# Designing a minibinder for small nuclear ribonucleoprotein G

The target is small nuclear ribonucleoprotein G from Magnoliopsida.

Target sequence: MSRSGQPPDLKKYMDKQLQIKLNANRLVVGTLRGFDQFMNLVIDNTVEVNGNEKNEIGMVVIRGNSVVTIEALEPVARAQ

Starting binder sequence: SRAMVREFRAVLRRRMAKFERKKPSAEEIERIIDEMISRFKELEKGDDDIIDLSELKRRMERIERELQ

In silico complex, binder last:
């Protein structure tokens, strides 16, 4: 089993601000409130970044098949 | 999908947990959650990569104000 073939464990990112790159070079920033095994994400206080434009879109679900990368914007403790 | 509905229900339960000391009955809270889940399922039917929950967020905020 390759670690590159599995989604990251998102439990440690709960309630942290994330930057999420989606298909078609879309970029959103928001706070992780929930996720499932398919990497569908509930994000709150979401801002979509489009070039120089930032659009506040509130609470959303991001479909897992649209997610390219996930990056925490706050320090996240490595599993203790 | 069933997995996402389950997860969004968990989001709602965590958000409502803070009102347990001021309760409407547990049955009233569950009914509120069920109504919001029904609307969530309708929103989930679309094809968009991002499902807009702003309507549901506004409903949650209104209910939270009423419960405070």
């Amino acid at each position: 089993m390759s670690r590159s073939g599995q989604p990251p464990d998102l439990k440690k990112y709960m309630d942290k601000q994330l930057q999420i790159k989606l298909n078609a070079n879309r970029l959103v920033v928001g706070t992780l409130r929930g996720f499932d095994q398919f990497m569908n994400l509930v994000i709150d206080n979401t801002v979509e970044v489009n070039g120089n434009e930032k659009n506040e879109i509130g609470m959303v679900v991001i479909r897992g098949n649209s997610v390219v990368t996930i990056e925490a914007l706050e320090p996240v403790a490595r599993a203790q | 999908s069933r997995a996402m509905v389950r997860e969004f229900r968990a989001v709602l339960r965590r958000r409502m947990a803070k009102f347990e000391r001021k309760k409407p009955s547990a049955e009233e809270i569950e009914r509120i959650i069920d109504e919001m889940i029904s609307r969530f399922k309708e929103l989930e039917k679309g094809d968009d990569d991002i499902i807009d929950l702003s309507e549901l967020k506004r409903r949650m905020e209104r209910i939270e104000r009423e419960l405070q």

All structures and outcomes here are computed rather than measured, with each design judged at its predicted binding interface.

## The end of helix 2 and the loop beyond it

What does the swap E44P do in helix 2 of the starting binder, our initial baseline?

Prediction: The candidate ranks far worse. Binder E44 hydrogen bonds through its backbone to target R63, and with proline there the binder has no reliable placement on the target. Proline lacks an amide hydrogen and restricts the backbone, so it may distort the turn that presents this contact.

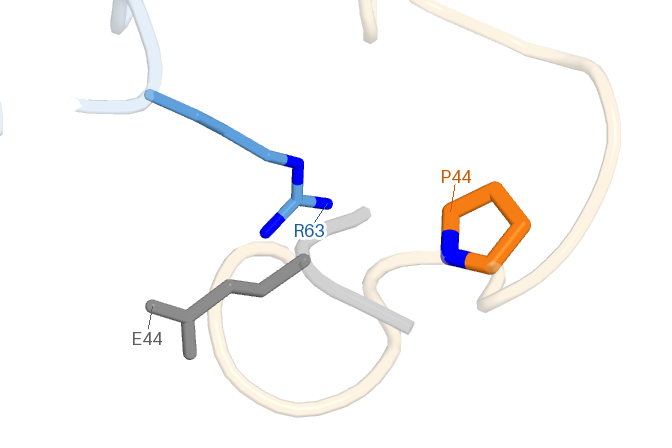
E44P is overlaid on the earlier pose beside target R63, with the old side chain gray, the new one orange and target residues blue. Here and below, any dashes link polar atoms that lie close in one sampled model; a bond that most other predictions lack is treated as absent in the text.

How does alanine fare at the same position, as E44A?

Prediction: This one ranks better and becomes the baseline. The backbone hydrogen bond to target R63 survives, although binder L53 loses its packing against target V61. The glutamate side chain thus appears dispensable. No new contact explains the gain, but alanine's preference for helices may steady a backbone that proline would disturb.

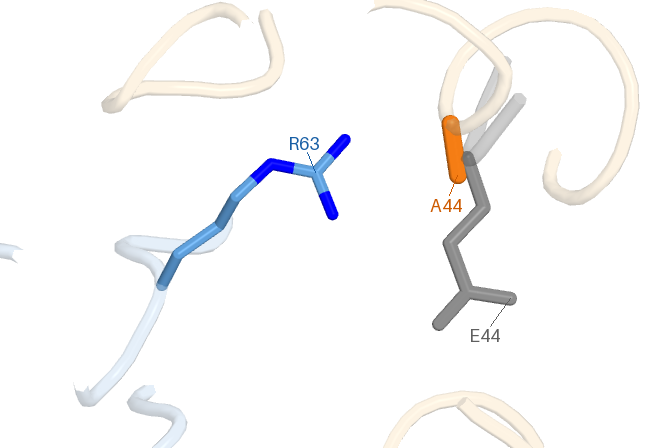
The E44A swap is shown with target R63.

With A44 carried forward, what follows from D49H in the loop after helix 2?

Prediction: The design ranks worse. Like aspartate, histidine makes a backbone-to-backbone hydrogen bond with target R63, and it both hydrogen bonds to and rests against target S66. The difference lies next door, where binder I50 loses contact with target R26. The larger ring may nudge its neighbor out of position.

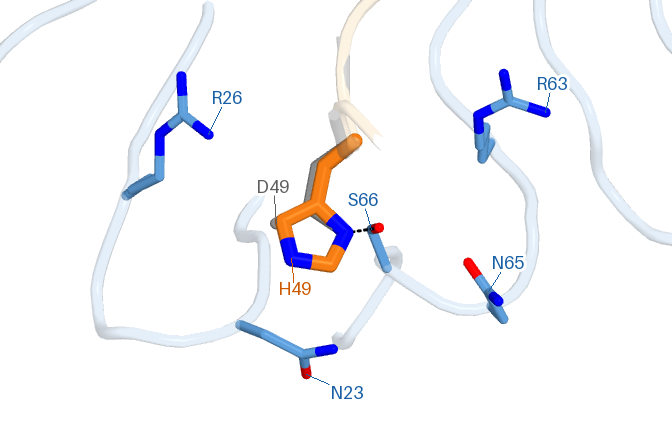
D49H appears among target N23, R26, R63, N65 and S66.

## Helix 1 and the contacts along the target's strands

Suppose helix 1 takes the swap V11D: where does that leave the design?

Prediction: It ranks far worse than the baseline. Binder V11 lies against target R33 and V42, whereas the aspartate version yields no trustworthy model of the complex. A nearby arginine might seem to invite an acid, but the valine probably occupies a nonpolar patch, where shielding a charge from water is costly.

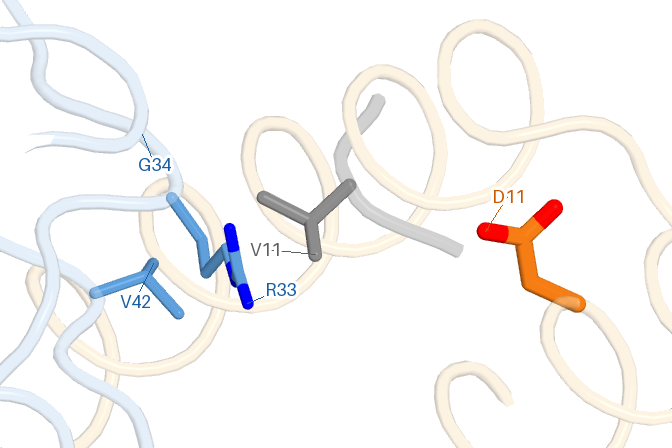
V11D is laid onto the earlier pose near target R33, G34 and V42.

What about I51V, in the binder's short strand?

Prediction: The result is a far worse ranking. Binder I51 pairs its backbone with target V61 and packs against V61 and R63. With valine, the binder's position becomes uncertain. Valine suits strands and is just one carbon smaller, which suggests that isoleucine's extra reach matters, either against the target or within the binder.

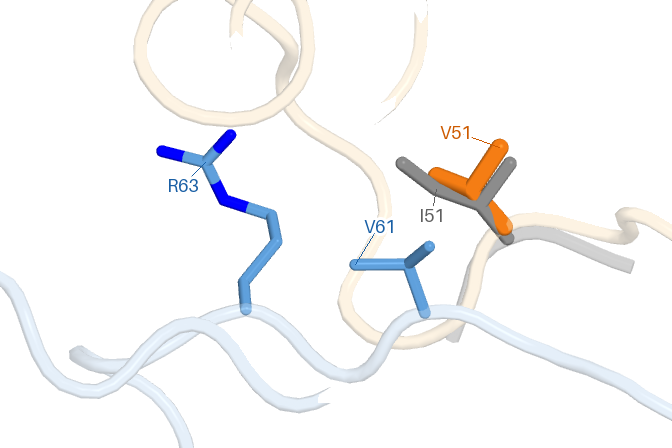
I51V is drawn alongside target V61 and R63.

Back in the loop leading into that strand, how does D49A compare?

Prediction: Alanine ranks far worse. The backbone hydrogen bond with target R63 remains, but the hydrogen bond and packing with target S66 disappear, and binder M60 leaves target M59. Histidine keeps the S66 contacts and suffers less, so this position seems to need a polar side chain that reaches the serine, with aspartate the best fit tried.

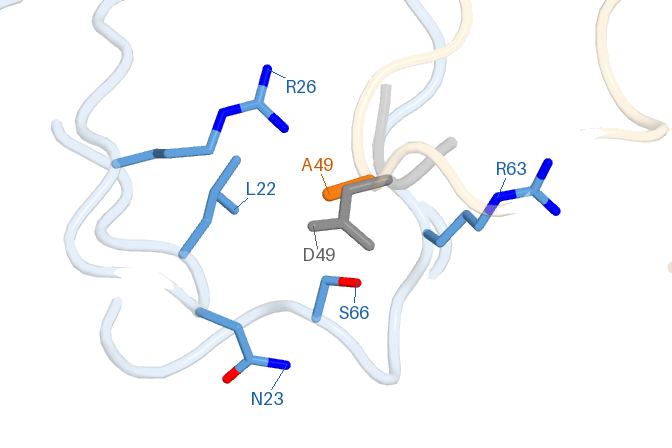
D49A is shown with target L22, N23, R26, R63 and S66.

What happens when M4Y puts an aromatic ring near the start of helix 1?

Prediction: This candidate comes out far worse. Binder M4 touches target N40 and V61, and its backbone hydrogen bonds to target D36. Tyrosine retains only the N40 contact. A flexible methionine can plausibly bend toward V61 in a way that a rigid ring cannot.

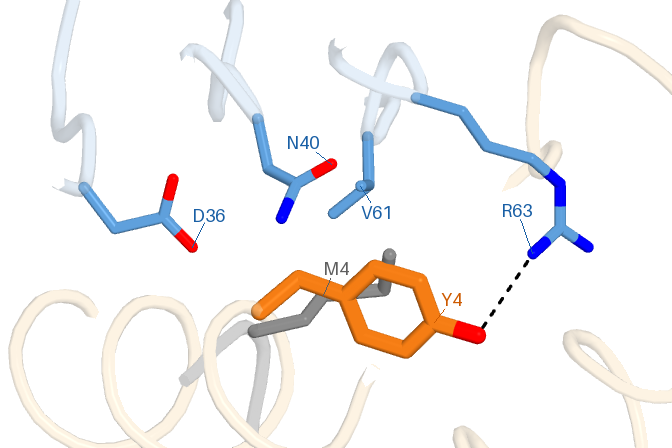
M4Y appears with target D36, N40, V61 and R63.

Farther along helix 1, what comes of trading one positive side chain for another with R15K?

Prediction: The swap ranks far worse. In the baseline, binder R15 only grazes target D44 and M59. Lysine settles against M59, while binder K57 loses its hydrogen bond to target N45 and binder M60 loses its contact with M59. The cost may therefore come from disturbing neighbors that share this patch, even though the charge is conserved.

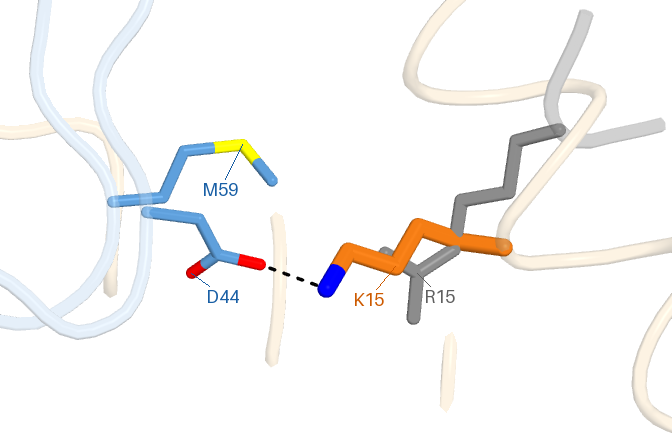
R15K is pictured beside target D44 and M59.

How does the design respond to F40I in helix 2?

Prediction: Its ranking is far worse. The ring of binder F40 rests on target V61, and the isoleucine variant has no dependable docked arrangement. Both residues are hydrophobic, so shape is the likelier issue: a smaller, branched side chain may fail to fill the space between helix and target.

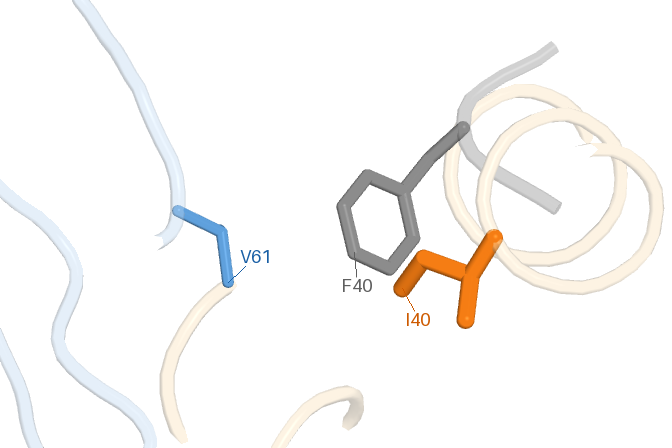
F40I is superimposed on the earlier pose next to target V61.

And L53W, in the loop just after the binder's strand?

Prediction: Tryptophan ranks far worse than leucine. Binder L53 shares a backbone hydrogen bond with target M59 and nestles against target M59 and V60. After the swap, no convincing complex emerges. The bulky ring probably cannot fit while the two backbones stay close enough to pair.

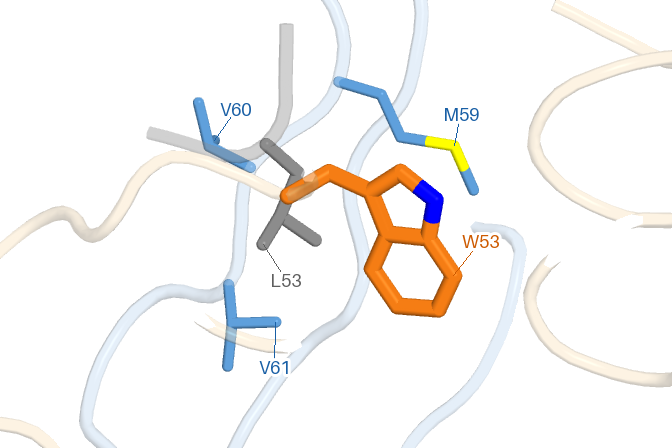
L53W is shown against target M59, V60 and V61.

Returning to binder position 4, what does the smaller, polar ring of M4H do?

Prediction: It too ranks far worse. Histidine keeps the contact with target N40 but gives up methionine's packing on target V61 and the backbone hydrogen bond to target D36. Tyrosine shows the same pattern, strengthening the inference that this site prefers a flexible, nonpolar chain.

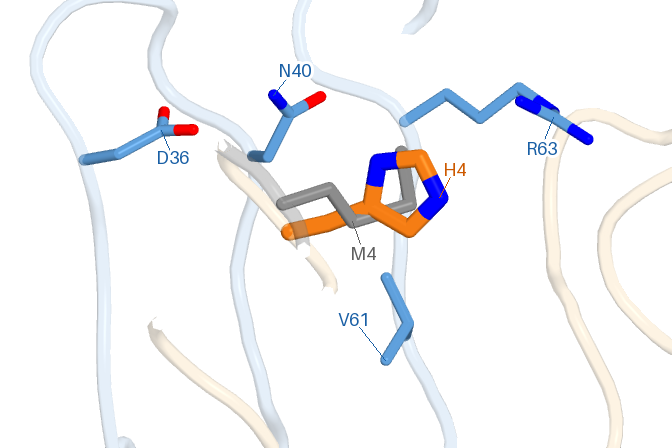
M4H is drawn with target D36, N40, V61 and R63.

## Helix 3

What is the effect of S54E, where helix 3 begins?

Prediction: The candidate ranks far worse. Binder S54 hydrogen bonds to the backbone of target I57, and with glutamate the model cannot place the binder with any certainty. Serine's small hydroxyl can donate a hydrogen bond at close range. Glutamate is longer and normally cannot donate, so it may both lose the bond and crowd the site.

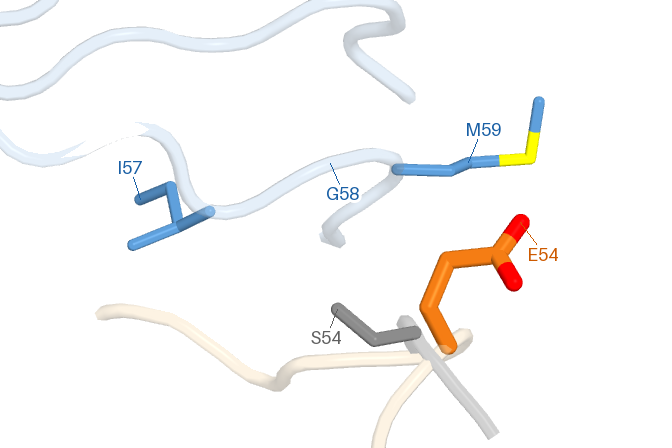
S54E appears beside target I57, G58 and M59.

One turn along the helix, how does K57L turn out?

Prediction: Leucine ranks worse. Binder K57 forms a salt bridge with target D44, hydrogen bonds to target N45 and lies along target M59. Leucine preserves only the packing, apparently replacing lysine's hydrocarbon stem but not its charged tip. Elsewhere, binder E7 loses a hydrogen bond to the backbone of target F35, and binder M60 parts from target M59.

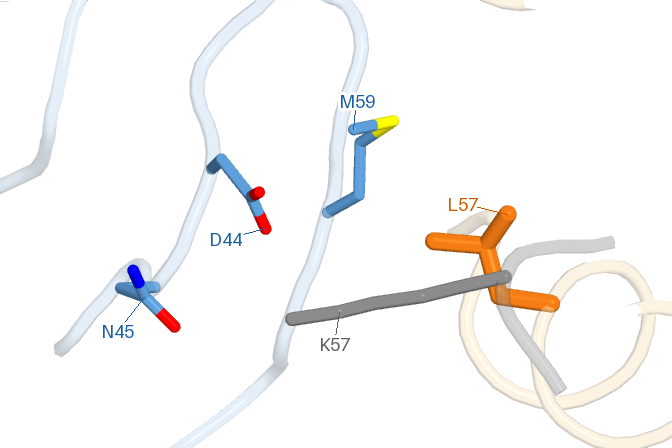
K57L is shown with target D44, N45 and M59.

## Along helices 1 and 2

What does leucine do in place of a charged residue on helix 1, as E7L?

Prediction: The design ranks better, making E44A/E7L the baseline. Binder E7 touches target G34 and F35 and hydrogen bonds to the F35 backbone. Leucine gives up that bond but extends the packing to target N40, L41 and V42. This largely nonpolar patch probably suits a hydrocarbon better than a carboxylate.

Other contacts shift too. Binder M4 now reaches target R63, and binder R14 gains packing with target M14 and a salt bridge with target D15. Binder A3 and M4 lose their contacts with target D36, and binder F8 leaves target V42. The M4 backbone bond to D36 therefore seems expendable, at least in this setting.

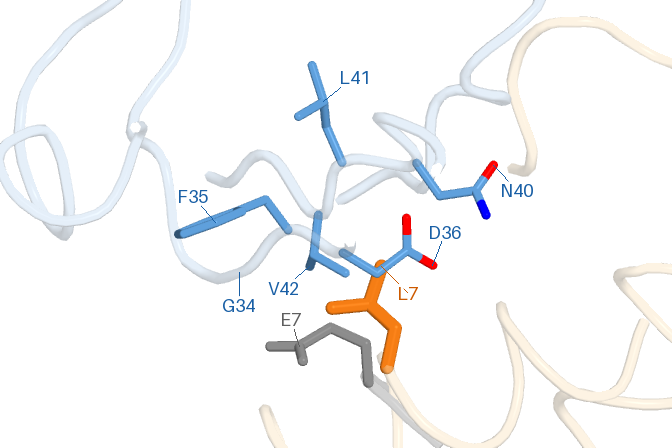
E7L is pictured among target G34, F35, D36, N40, L41 and V42.

On this baseline, what comes of shortening a helix 2 side chain with I33V?

Prediction: The swap ranks far worse. Neither residue at binder position 33 touches the target consistently. Binder F8 gains packing on target V42 and V61, and binder D48 gains a salt bridge with target R26, yet binder M4 loses target R63 and binder L7 loses target L41. These mixed changes do not readily explain so large a drop; isoleucine may support the binder's own core.

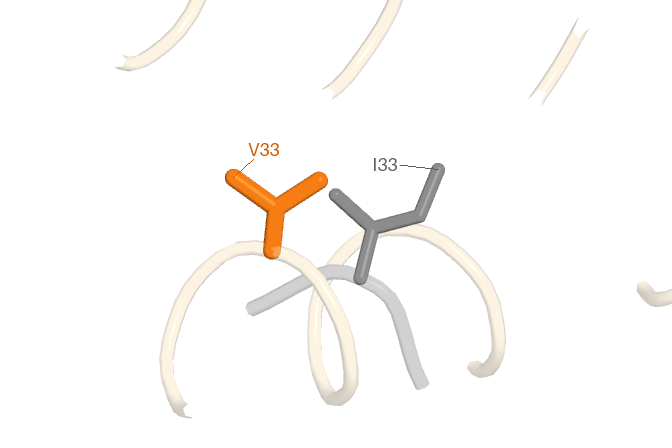
I33V is shown with the old binder laid onto the new pose and no target residue close enough to draw.

How does an amide compare with the aromatic ring in F40N?

Prediction: Asparagine ranks far worse. Binder position 40 loses its packing on target V61, and binder A44 loses its backbone hydrogen bond to target R63. A new salt bridge between binder K18 and target D15 does not make up the difference. Together with F40I, this suggests that the site needs phenylalanine's size and shape as well as its nonpolar character.

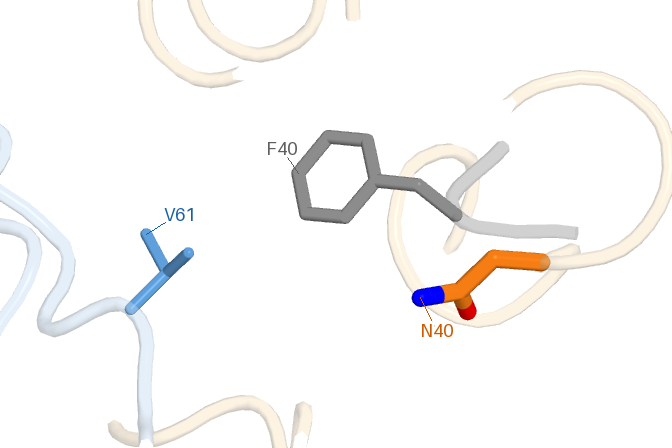
F40N is drawn next to target V61.

What does removing a hydroxyl from helix 2 with S38A change?

Prediction: The ranking stays about the same, and the baseline keeps serine. Neither side chain makes a lasting contact with the target. Unlike binder position 33, this one seems to tolerate a small trim, perhaps because the fold depends little on it.

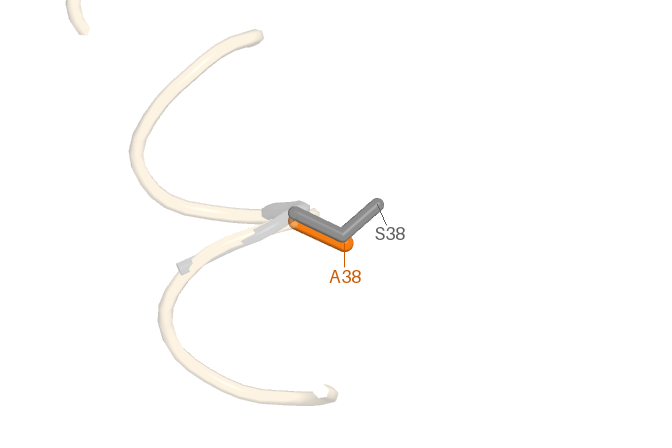
S38A appears with no target residue near enough to be drawn.

Where does K18R, on helix 1, leave the design?

Prediction: It ranks roughly level with the baseline, so the swap is not kept. Neither lysine nor arginine holds a steady contact with the target here. Target D15 is nearby, but an opposite charge in the neighborhood does not guarantee a salt bridge.

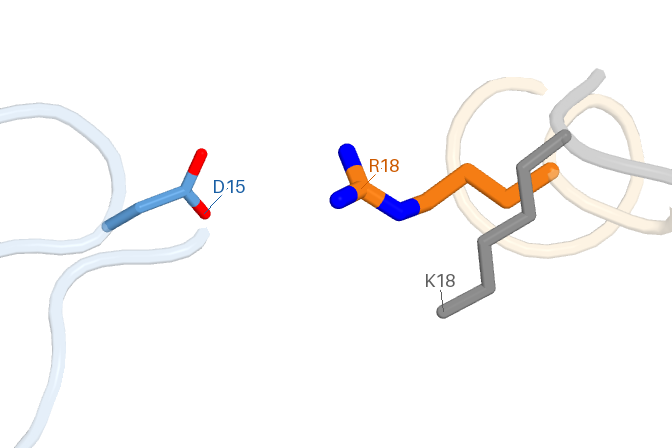
K18R is shown with target D15.

## The whole interface

Which design stands highest overall? It is E44A/E7L, which ranks far better than the starting binder and has a confidently predicted interface.

Final binder sequence: SRAMVRLFRAVLRRRMAKFERKKPSAEEIERIIDEMISRFKELAKGDDDIIDLSELKRRMERIERELQ

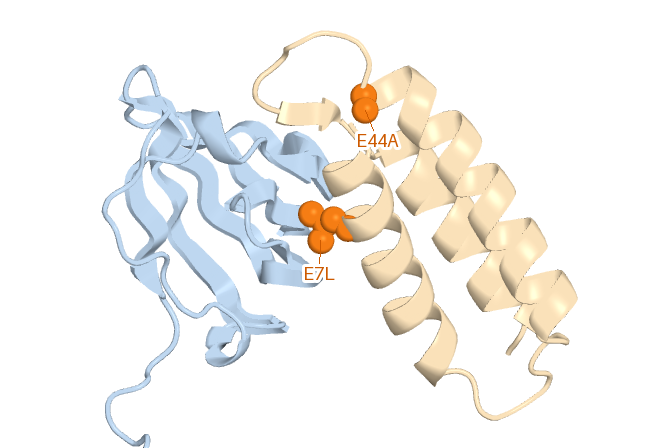
The final complex shows the target in pale blue and the binder in pale orange, with the side chains changed by E44A/E7L as orange spheres.

What, then, does this target want from a binder? The predictions favor backbone pairing along target M59, V61 and R63, supplied by binder L53, I51 and D49. Around that pairing they favor closely fitted nonpolar side chains: isoleucine at binder position 51, leucine at 53, phenylalanine at 40 and flexible methionine at 4, all meeting target V61. Binder I50 adds packing on target L22, R26 and V60, while L7 and V11 cover the patch around target V42.

The favored polar contacts are just as specific: aspartate at binder position 49 for target S66, a small hydroxyl at 54 near the target I57 backbone, and lysine at 57 for target D44 and N45. Target R63 also bonds to the backbone of binder residues 44, 46 and 48, and alanine is the best residue tried at 44.

The predictions argue against proline at binder position 44, acids at 11 or 54, rings at 4 or 53, and smaller side chains at 40 or 51. They also favor keeping binder R15 and I33, where even conservative swaps rank far worse despite little or no direct contact with the target.